User: The target is a bacterial DUF2829 domain-containing protein, with this sequence: MVDGGEQLRGFAANEALKQGVAPFGDAIQALKAGLRVARAGWNGKGMWLSLVTTWSGNVGPAPEQYALLPFICMRTVQADFVPWLASQTDMLADDWMVVPAA

The starting design is an 88-residue minibinder: SPDMNEVYQEFLALSPEDQEEARRRLEERTGQRPAGFELQIQALSARLFARLAEGPGQESWLEAYEEIAEEAEEVAATMSEIIEEIRQ

Co-folded model of the target and the binder:
């Protein structure tokens, strides 16, 4: 392969994220890279977060009335996708991990 | 004050008719455009994320949280009150 390790198609999670012991800052970087993250304490209930940077569908008009800004979305235990607002507890947690794509 | 994500789950448990009524009452009480409750959460999430992405550490994140937390708590508390009113 001509450019094996130098052409990254995606962010590679650090060891703390792989082991579920990462601080929130690492989770933010993983989200920016398009990875899914979760608290390890969510115990594999199918819950994870992702960053939405584009909104597919009939997204709104010119920006003066609408802002299409990146936001964090959560897959709930019911498999719904909803906007998610970090709590102070989440920001201070150190059990963040990456979640593989299904 | 109630947690936004918990209030959102209670809102989603309402019937579609009650969800629409709750959105209408929230707009009336907050003066927000009729973007709906979901878009208010999305906007707060986006505002917080922009600050989190800029900050170098926990002190910066807590400051960013504080700037939006009062607004988030007010919206969550207002919606929680509306849900209780609808369920009565």
């Amino acid at each position: 392969m001509v450019d094996g390790g130098e052409q990254l198609r995606g962010f590679a999670a650090n060891e703390a994220l792989k082991q579920g012991v990462a601080p929130f800052g690492d989770a933010i970087q993983a989200l920016k890279a398009g990875l899914r993250v979760a608290r390890a304490g969510w115990n594999g209930k199918g819950m994870w977060l992702s960053l939405v940077t584009t909104w597919s569908g009939n997204v709104g008009p010119a920006p003066e009335q609408y802002a299409l800004l990146p936001f964090i979305c959560m897959r709930t235990v019911q498999a719904d996708f909803v906007p998610w607002l970090a709590s102070q507890t989440d920001m201070l947690a150190d059990d963040w991990m990456v979640v593989p794509a299904a | 004050s109630p947690d936004m994500n918990e209030v959102y789950q209670e809102f989603l448990a309402l019937s579609p008719e009650d969800q629409e009524e709750a959105r209408r009452r929230l707009e009336e009480r907050t003066g927000q455009r009729p973007a709906g409750f979901e878009l208010q959460i999305q906007a707060l999430s986006a505002r917080l994320f922009a600050r989190l992405a800029e900050g170098p550490g926990q002190e910066s994140w807590l400051e960013a949280y504080e700037e939006i937390a009062e607004e988030a708590e007010e919206v969550a508390a207002t919606m929680s009150e509306i849900i209780e009113e609808i369920r009565q």

How does it sit on the target?

Expert: Every complex here is a model, so structures and binding outcomes alike are predicted rather than measured. On binder helix 3, S45 hydrogen-bonds to the backbone of target I72 and W84, while F49 and L52 cover a largely hydrophobic patch around target I28. Helix 1 lies along target V82 to L85, and helix 4 meets the region around target Q88 and M91.

User: The first trial is Q9L/S45N. Binder Q9 grazes target T76, and S45 makes those backbone hydrogen bonds. Would this make the binder better?

Expert: Probably not; it looks far worse, and no reliable pose emerges. Asparagine may be too long to fit where serine's hydroxyl reaches the backbone, though Q9L could contribute.

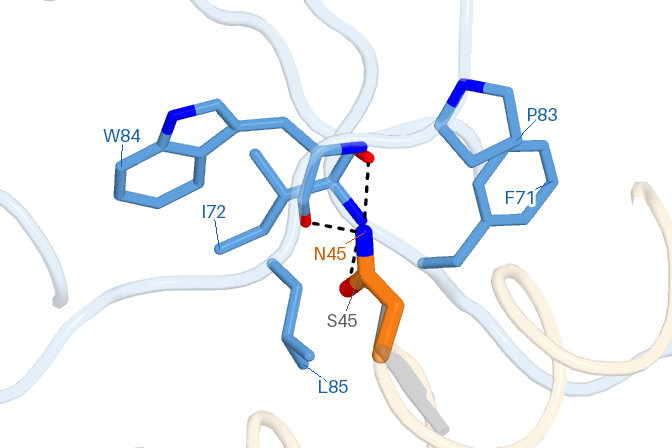
S45N beside target I72 and W84, with the old side chain gray, the new one orange and target residues blue. Only one of the repeated predictions is pictured each time, with dashes for its possible hydrogen bonds; the text counts only contacts that most of the models share.

User: Next is L39Y/F49T/L52M/Q58Y. Binder F49 rests on target I28, K32, L51, P70 and I72, and L52 on F24 and I28; the others make no lasting contact. Does binding get worse or better?

Expert: Much worse, most likely. The model cannot place the binder with confidence. Threonine probably leaves much of the aromatic ring's space empty.

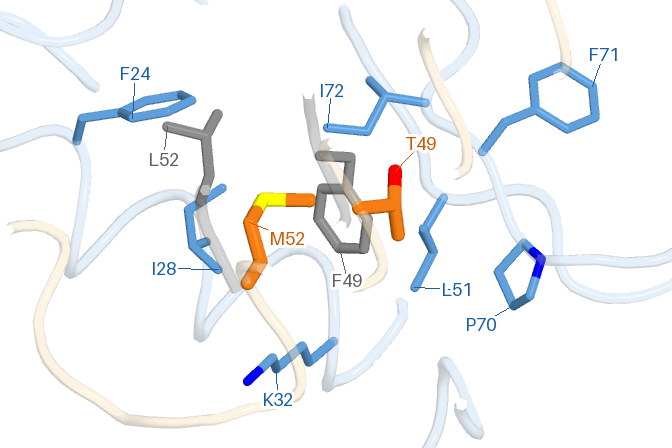
F49T and L52M among target F24, I28, L51 and I72.

User: S45N/L62V changes the serine and a leucine touching target Q88 and L92. True or false: it no longer binds as well as the current lead.

Expert: True, it is predicted to bind far less well, with no dependable pose. S45N has now appeared in both a helix 1 and a helix 4 combination, which casts suspicion on it.

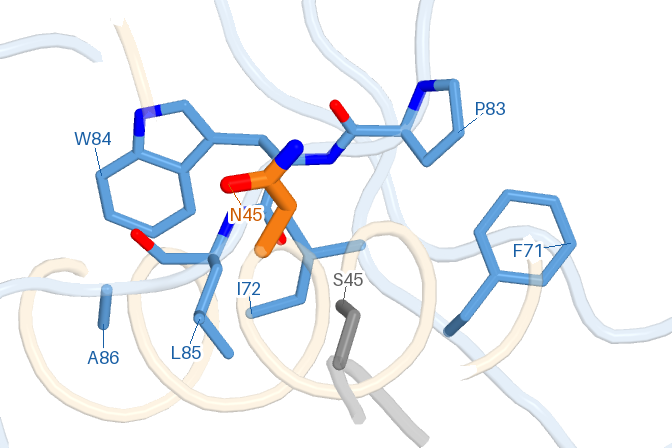
S45N near target I72 and W84, with the variant laid onto the earlier design's pose.

User: Evaluate S1G/I41Y/G55A/Y65W. Binder I41 touches target P83, and Y65 lies against S87, Q88 and M91. S1 and G55 are loop residues without steady contacts.

Expert: Predicted affinity decreases. Y41 hydrogen-bonds to the target P83 backbone and reaches L85, while W65 bonds to the A86 backbone and keeps Q88 and M91. These contacts do not explain the decline.

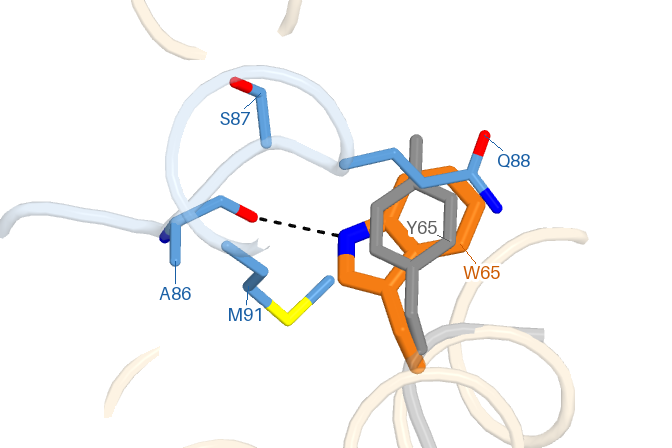
Y65W beside target A86, Q88 and M91.

User: Binder E38 brushes target P83, and L52 sits on F24 and I28. True or false: E38D/L52Y would cost some binding.

Expert: True, much of the predicted binding is lost, and the pose becomes uncertain. Tyrosine may be too bulky and polar for leucine's hydrophobic site.

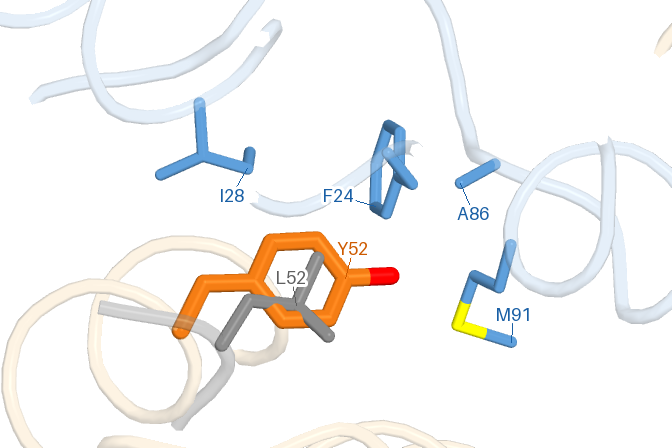
L52Y near target F24 and I28.

User: Binder N5 packs against target W84 and hydrogen-bonds to the L85 backbone, while Y65 covers S87, Q88 and M91. Would N5D/Y65F be an improvement?

Expert: Probably not; it looks far worse, without a convincing pose. Aspartate cannot donate a hydrogen bond as asparagine can, which may matter, although the tyrosine's hydroxyl is also gone.

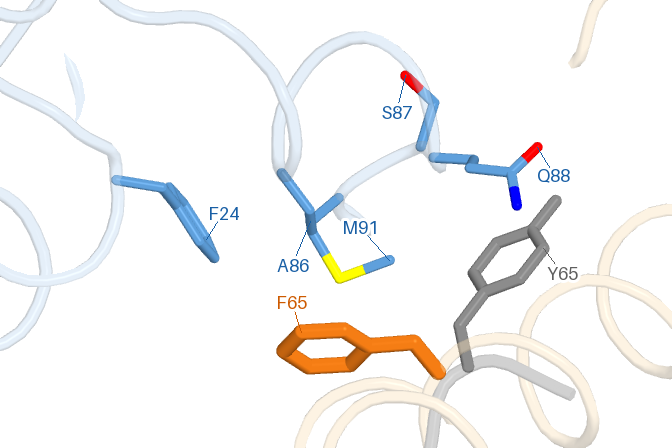
Y65F near target Q88 and M91, with the variant laid onto the earlier design's pose.

User: Y65N/A72L replaces that same tyrosine and an alanine just reaching target L85. Is binding worse or better?

Expert: Far worse, most likely, and no clear binding mode appears. Asparagine probably offers too little surface to cover target Q88 and M91, or leucine may crowd L85.

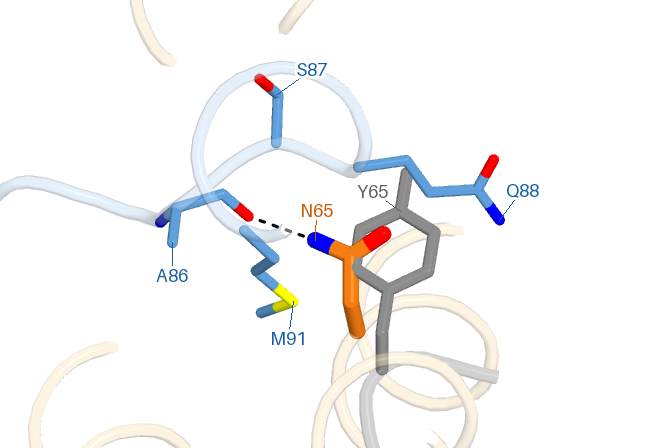
Y65N beside target S87, Q88 and M91.

User: N5Y/R33M alters the asparagine at target W84 and L85, plus a loop residue with no regular contact. True or false: it falls short of the current lead.

Expert: True, it is expected to bind less well. Y5 leans on target M74, giving up W84 and the backbone hydrogen bond. Since M33 makes no steady contact either, that exchange is the likelier cause.

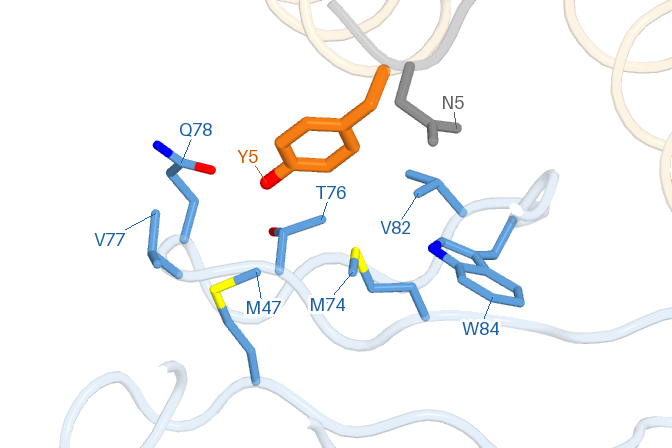
N5Y near target M74 and W84.

User: Evaluate F49Y/Y65W. Binder F49 fills the patch around target L51 and I72, and Y65 covers S87, Q88 and M91.

Expert: Predicted affinity increases, and this becomes the current lead. Y49 keeps target K32, L51, P70 and I72, while W65 rests on Q88 and M91. Both sites stay aromatic, perhaps with a snugger fit. Y65W also appeared in a weaker variant, so neither substitution can take the credit alone.

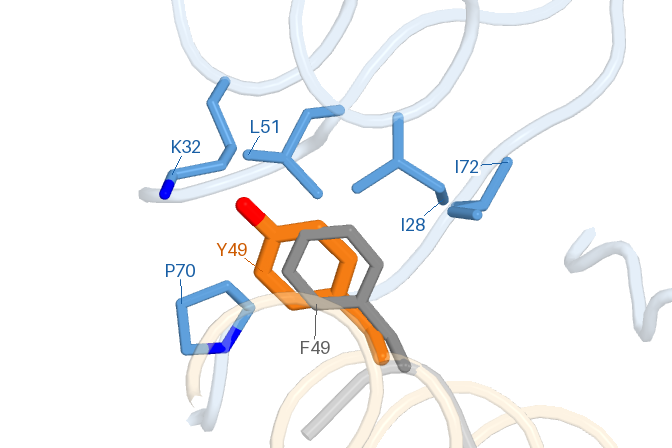
F49Y among target K32, L51, P70 and I72.

User: Binder D3 skims target S87, and S45 still bonds to the I72 and W84 backbone. True or false: D3E/S45T would cost binding.

Expert: True, the predicted loss is large, and no pose is trustworthy. Threonine keeps the hydroxyl, so its extra methyl group may be too much for a tight site.

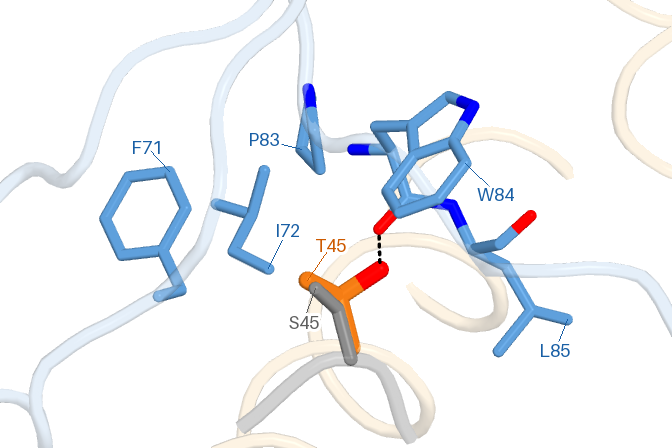
S45T beside target I72 and W84.

User: In the lead, binder N5 meets target W84 and L85, Q9 grazes T76 and Q78, S45 bonds to I72 and W84, and L52 covers F24 and I28. Would N5Q/Q9D/S45H/L52S help?

Expert: Probably not; it looks far worse and lacks a settled pose. It disturbs both hydrogen-bonding sites and removes hydrophobic packing, any of which could be responsible.

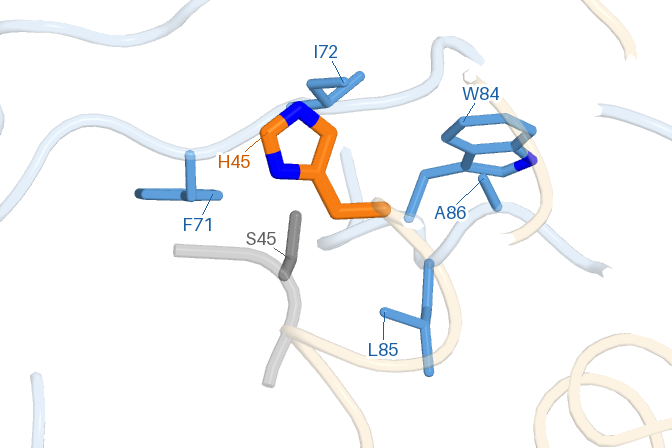
S45H near target I72 and W84, with the variant laid onto the earlier design's pose.

User: L39V/S45K changes a leucine without steady target contact and the backbone-bonding serine. Which way does binding go?

Expert: Sharply down, most likely, with no credible pose. Lysine is long and charged, probably a poor match for a spot so close to the target backbone.

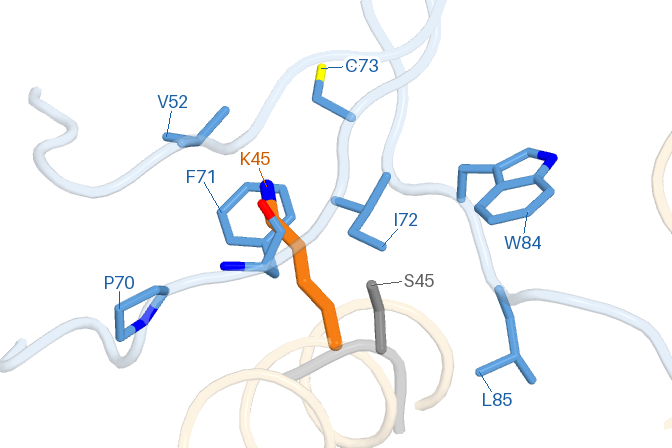
S45K near target F71, I72 and W84, with the variant laid onto the earlier design's pose.

User: On binder helix 4, Q58 has no lasting contact and W61 now touches only target G25. True or false: Q58V/W61A binds less well than the current lead.

Expert: False; it is predicted to bind better and becomes the lead. A61 packs against target M91, and V58 lightly touches M91 and L92. Removing the large ring may let the helix settle closer, though valine could also help.

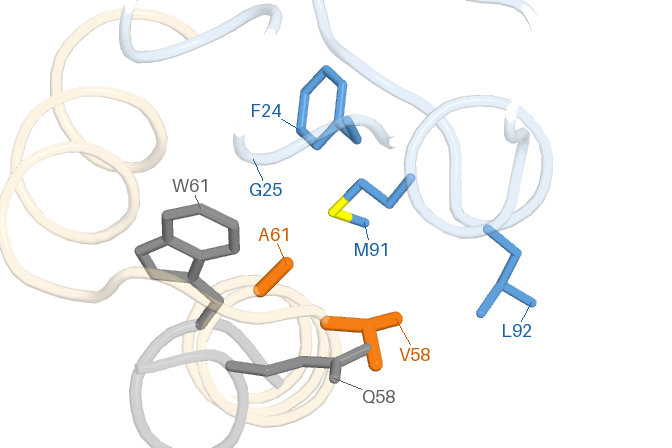
W61A and Q58V near target F24, G25, M91 and L92.

User: Evaluate A53M/A61L/L62R/I68G. Binder A53 brushes target I28 and K32, A61 touches M91, L62 touches L92, and I68 grazes L85.

Expert: Predicted affinity falls steeply, and the binder has no assured placement. Larger side chains may crowd the interface, arginine puts charge by a hydrophobic patch, and glycine could loosen the helix.

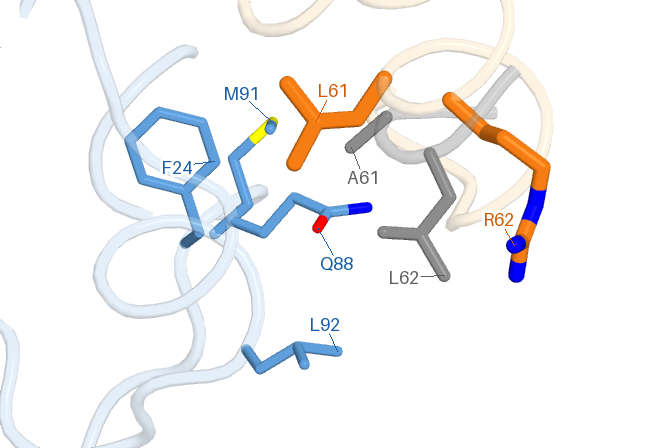
L62R and A61L near target M91 and L92, with the variant laid onto the earlier design's pose.

User: Binder L52 lies on target F24 and I28, and L62 on L92. True or false: L52M/L62K would cost binding.

Expert: True, predicted binding is lost. M52 keeps both partners, whereas K62 has no steady contact, so the missing leucine packing at 62 is the likelier reason.

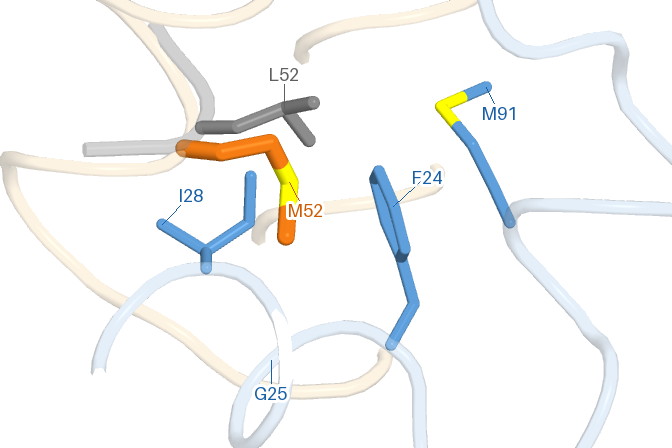
L52M beside target F24 and I28.

User: Binder I41 touches target P83 and I68 grazes L85, while G57 and E70 have no regular contacts. Would I41S/G57S/I68V/E70P make the binder better?

Expert: Probably, yes, and it becomes the current lead. S41 still meets target P83, V68 packs on L85, and S57 and P70 stay off the target. Binder Q9, L12 and Y49 gain packing on target T76, D80 and K32, respectively, while binder Q42, Y49 and L62 lose it on target P83, I28 and L92. Smaller side chains may allow the binder to reseat, but no single substitution is isolated.

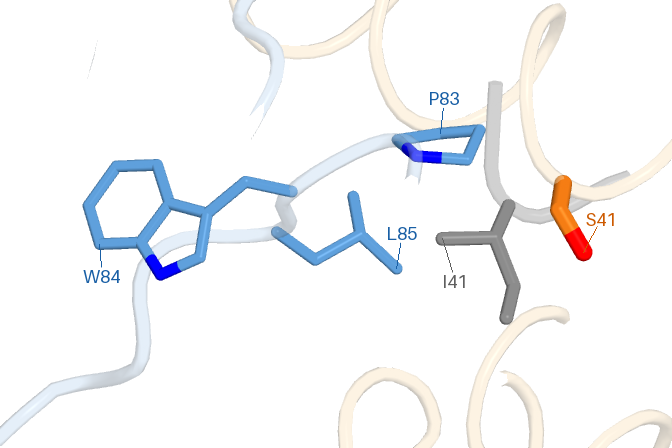
I41S near target P83, W84 and L85.

User: Binder M4 just reaches target L85, and N5 holds W84 and the L85 backbone. Is M4W/N5S worse or better?

Expert: Far worse, most likely. W4 only grazes target P83, and S5 brushes M74 and V82 to W84 without the hydrogen bond, probably because it is too short. A new bond from binder W65 to the target A86 backbone does not compensate.

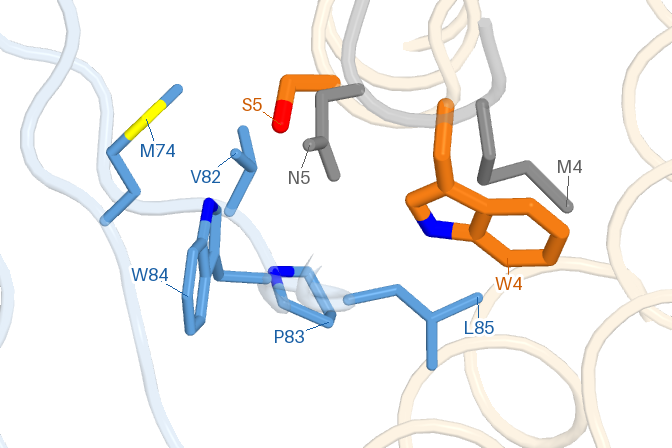
N5S and M4W near target P83, W84 and L85.

User: Binder A46 rests on target L69, and L62 now on Q88 and M91. True or false: A46K/L62F binds less well than the lead.

Expert: True, far less well in the prediction. Yet K46 and S45 gain packing on target F71, and F62 adds L92. The contacts do not account for this; charge against a hydrophobic surface, or crowding, might.

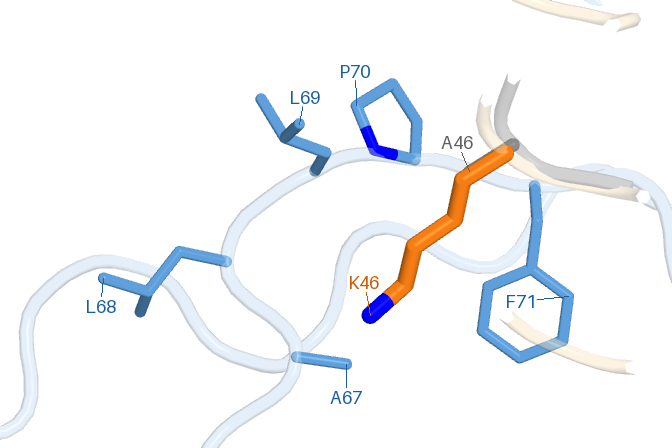
A46K beside target L69 and F71.

User: Evaluate E6D/Q9L. Binder E6 makes no steady contact, and Q9 packs against target T76.

Expert: There is no discernible effect on predicted affinity, so the lead stands. D6 stays off the target, and L9 brushes T76 and V82. This tolerance points further to S45N as the problem in the first trial.

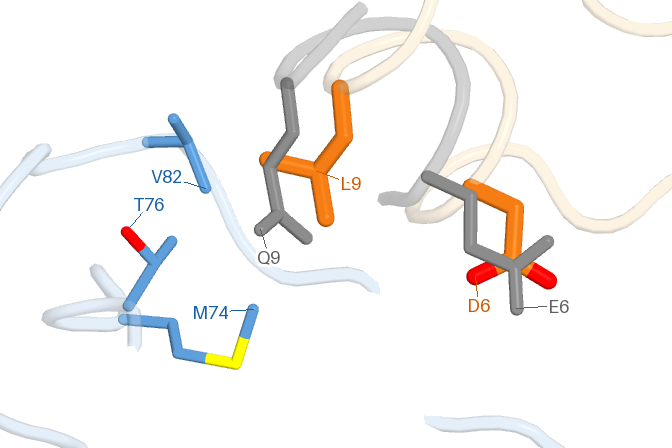
Q9L and E6D near target M74, T76 and V82.

User: Which design is best overall?

Expert: The one carrying I41S/F49Y/G57S/Q58V/W61A/Y65W/I68V/E70P. It is predicted to bind far better than the start, with a confidently modelled interface: SPDMNEVYQEFLALSPEDQEEARRRLEERTGQRPAGFELQSQALSARLYARLAEGPSVESALEAWEEVAPEAEEVAATMSEIIEEIRQ

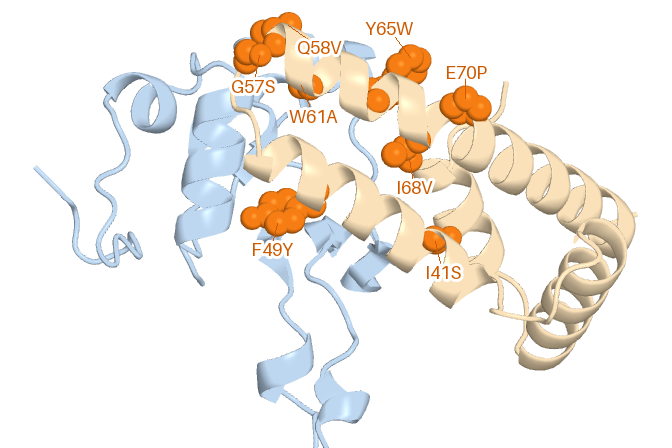
The whole final complex, target pale blue and binder pale orange, with side chains that differ from the start as orange spheres.

User: What does this target want from a binder?

Expert: The predictions favor binder S45 bonding to the backbone of target I72 and W84, and binder N5 bonding to that of L85. Every variant replacing either fares worse, though always with other substitutions present.

Around these, they favor aromatic rings at binder 49, against target L51, P70 and I72, and at 65, against Q88 and M91. Leucine suits 52, on target F24 and I28, and 62, by M91. Binder Y8 and L48 cover target V82, P83, L85 and A86 but are never varied. The best design has small side chains at 41, 46 and 61, and valine at 58 and 68.

The predictions discourage anything larger than serine at 45, small polar residues at 49, 52 or 65, and positive charge at 46 or 62. Extra contacts alone do not ensure better predicted binding.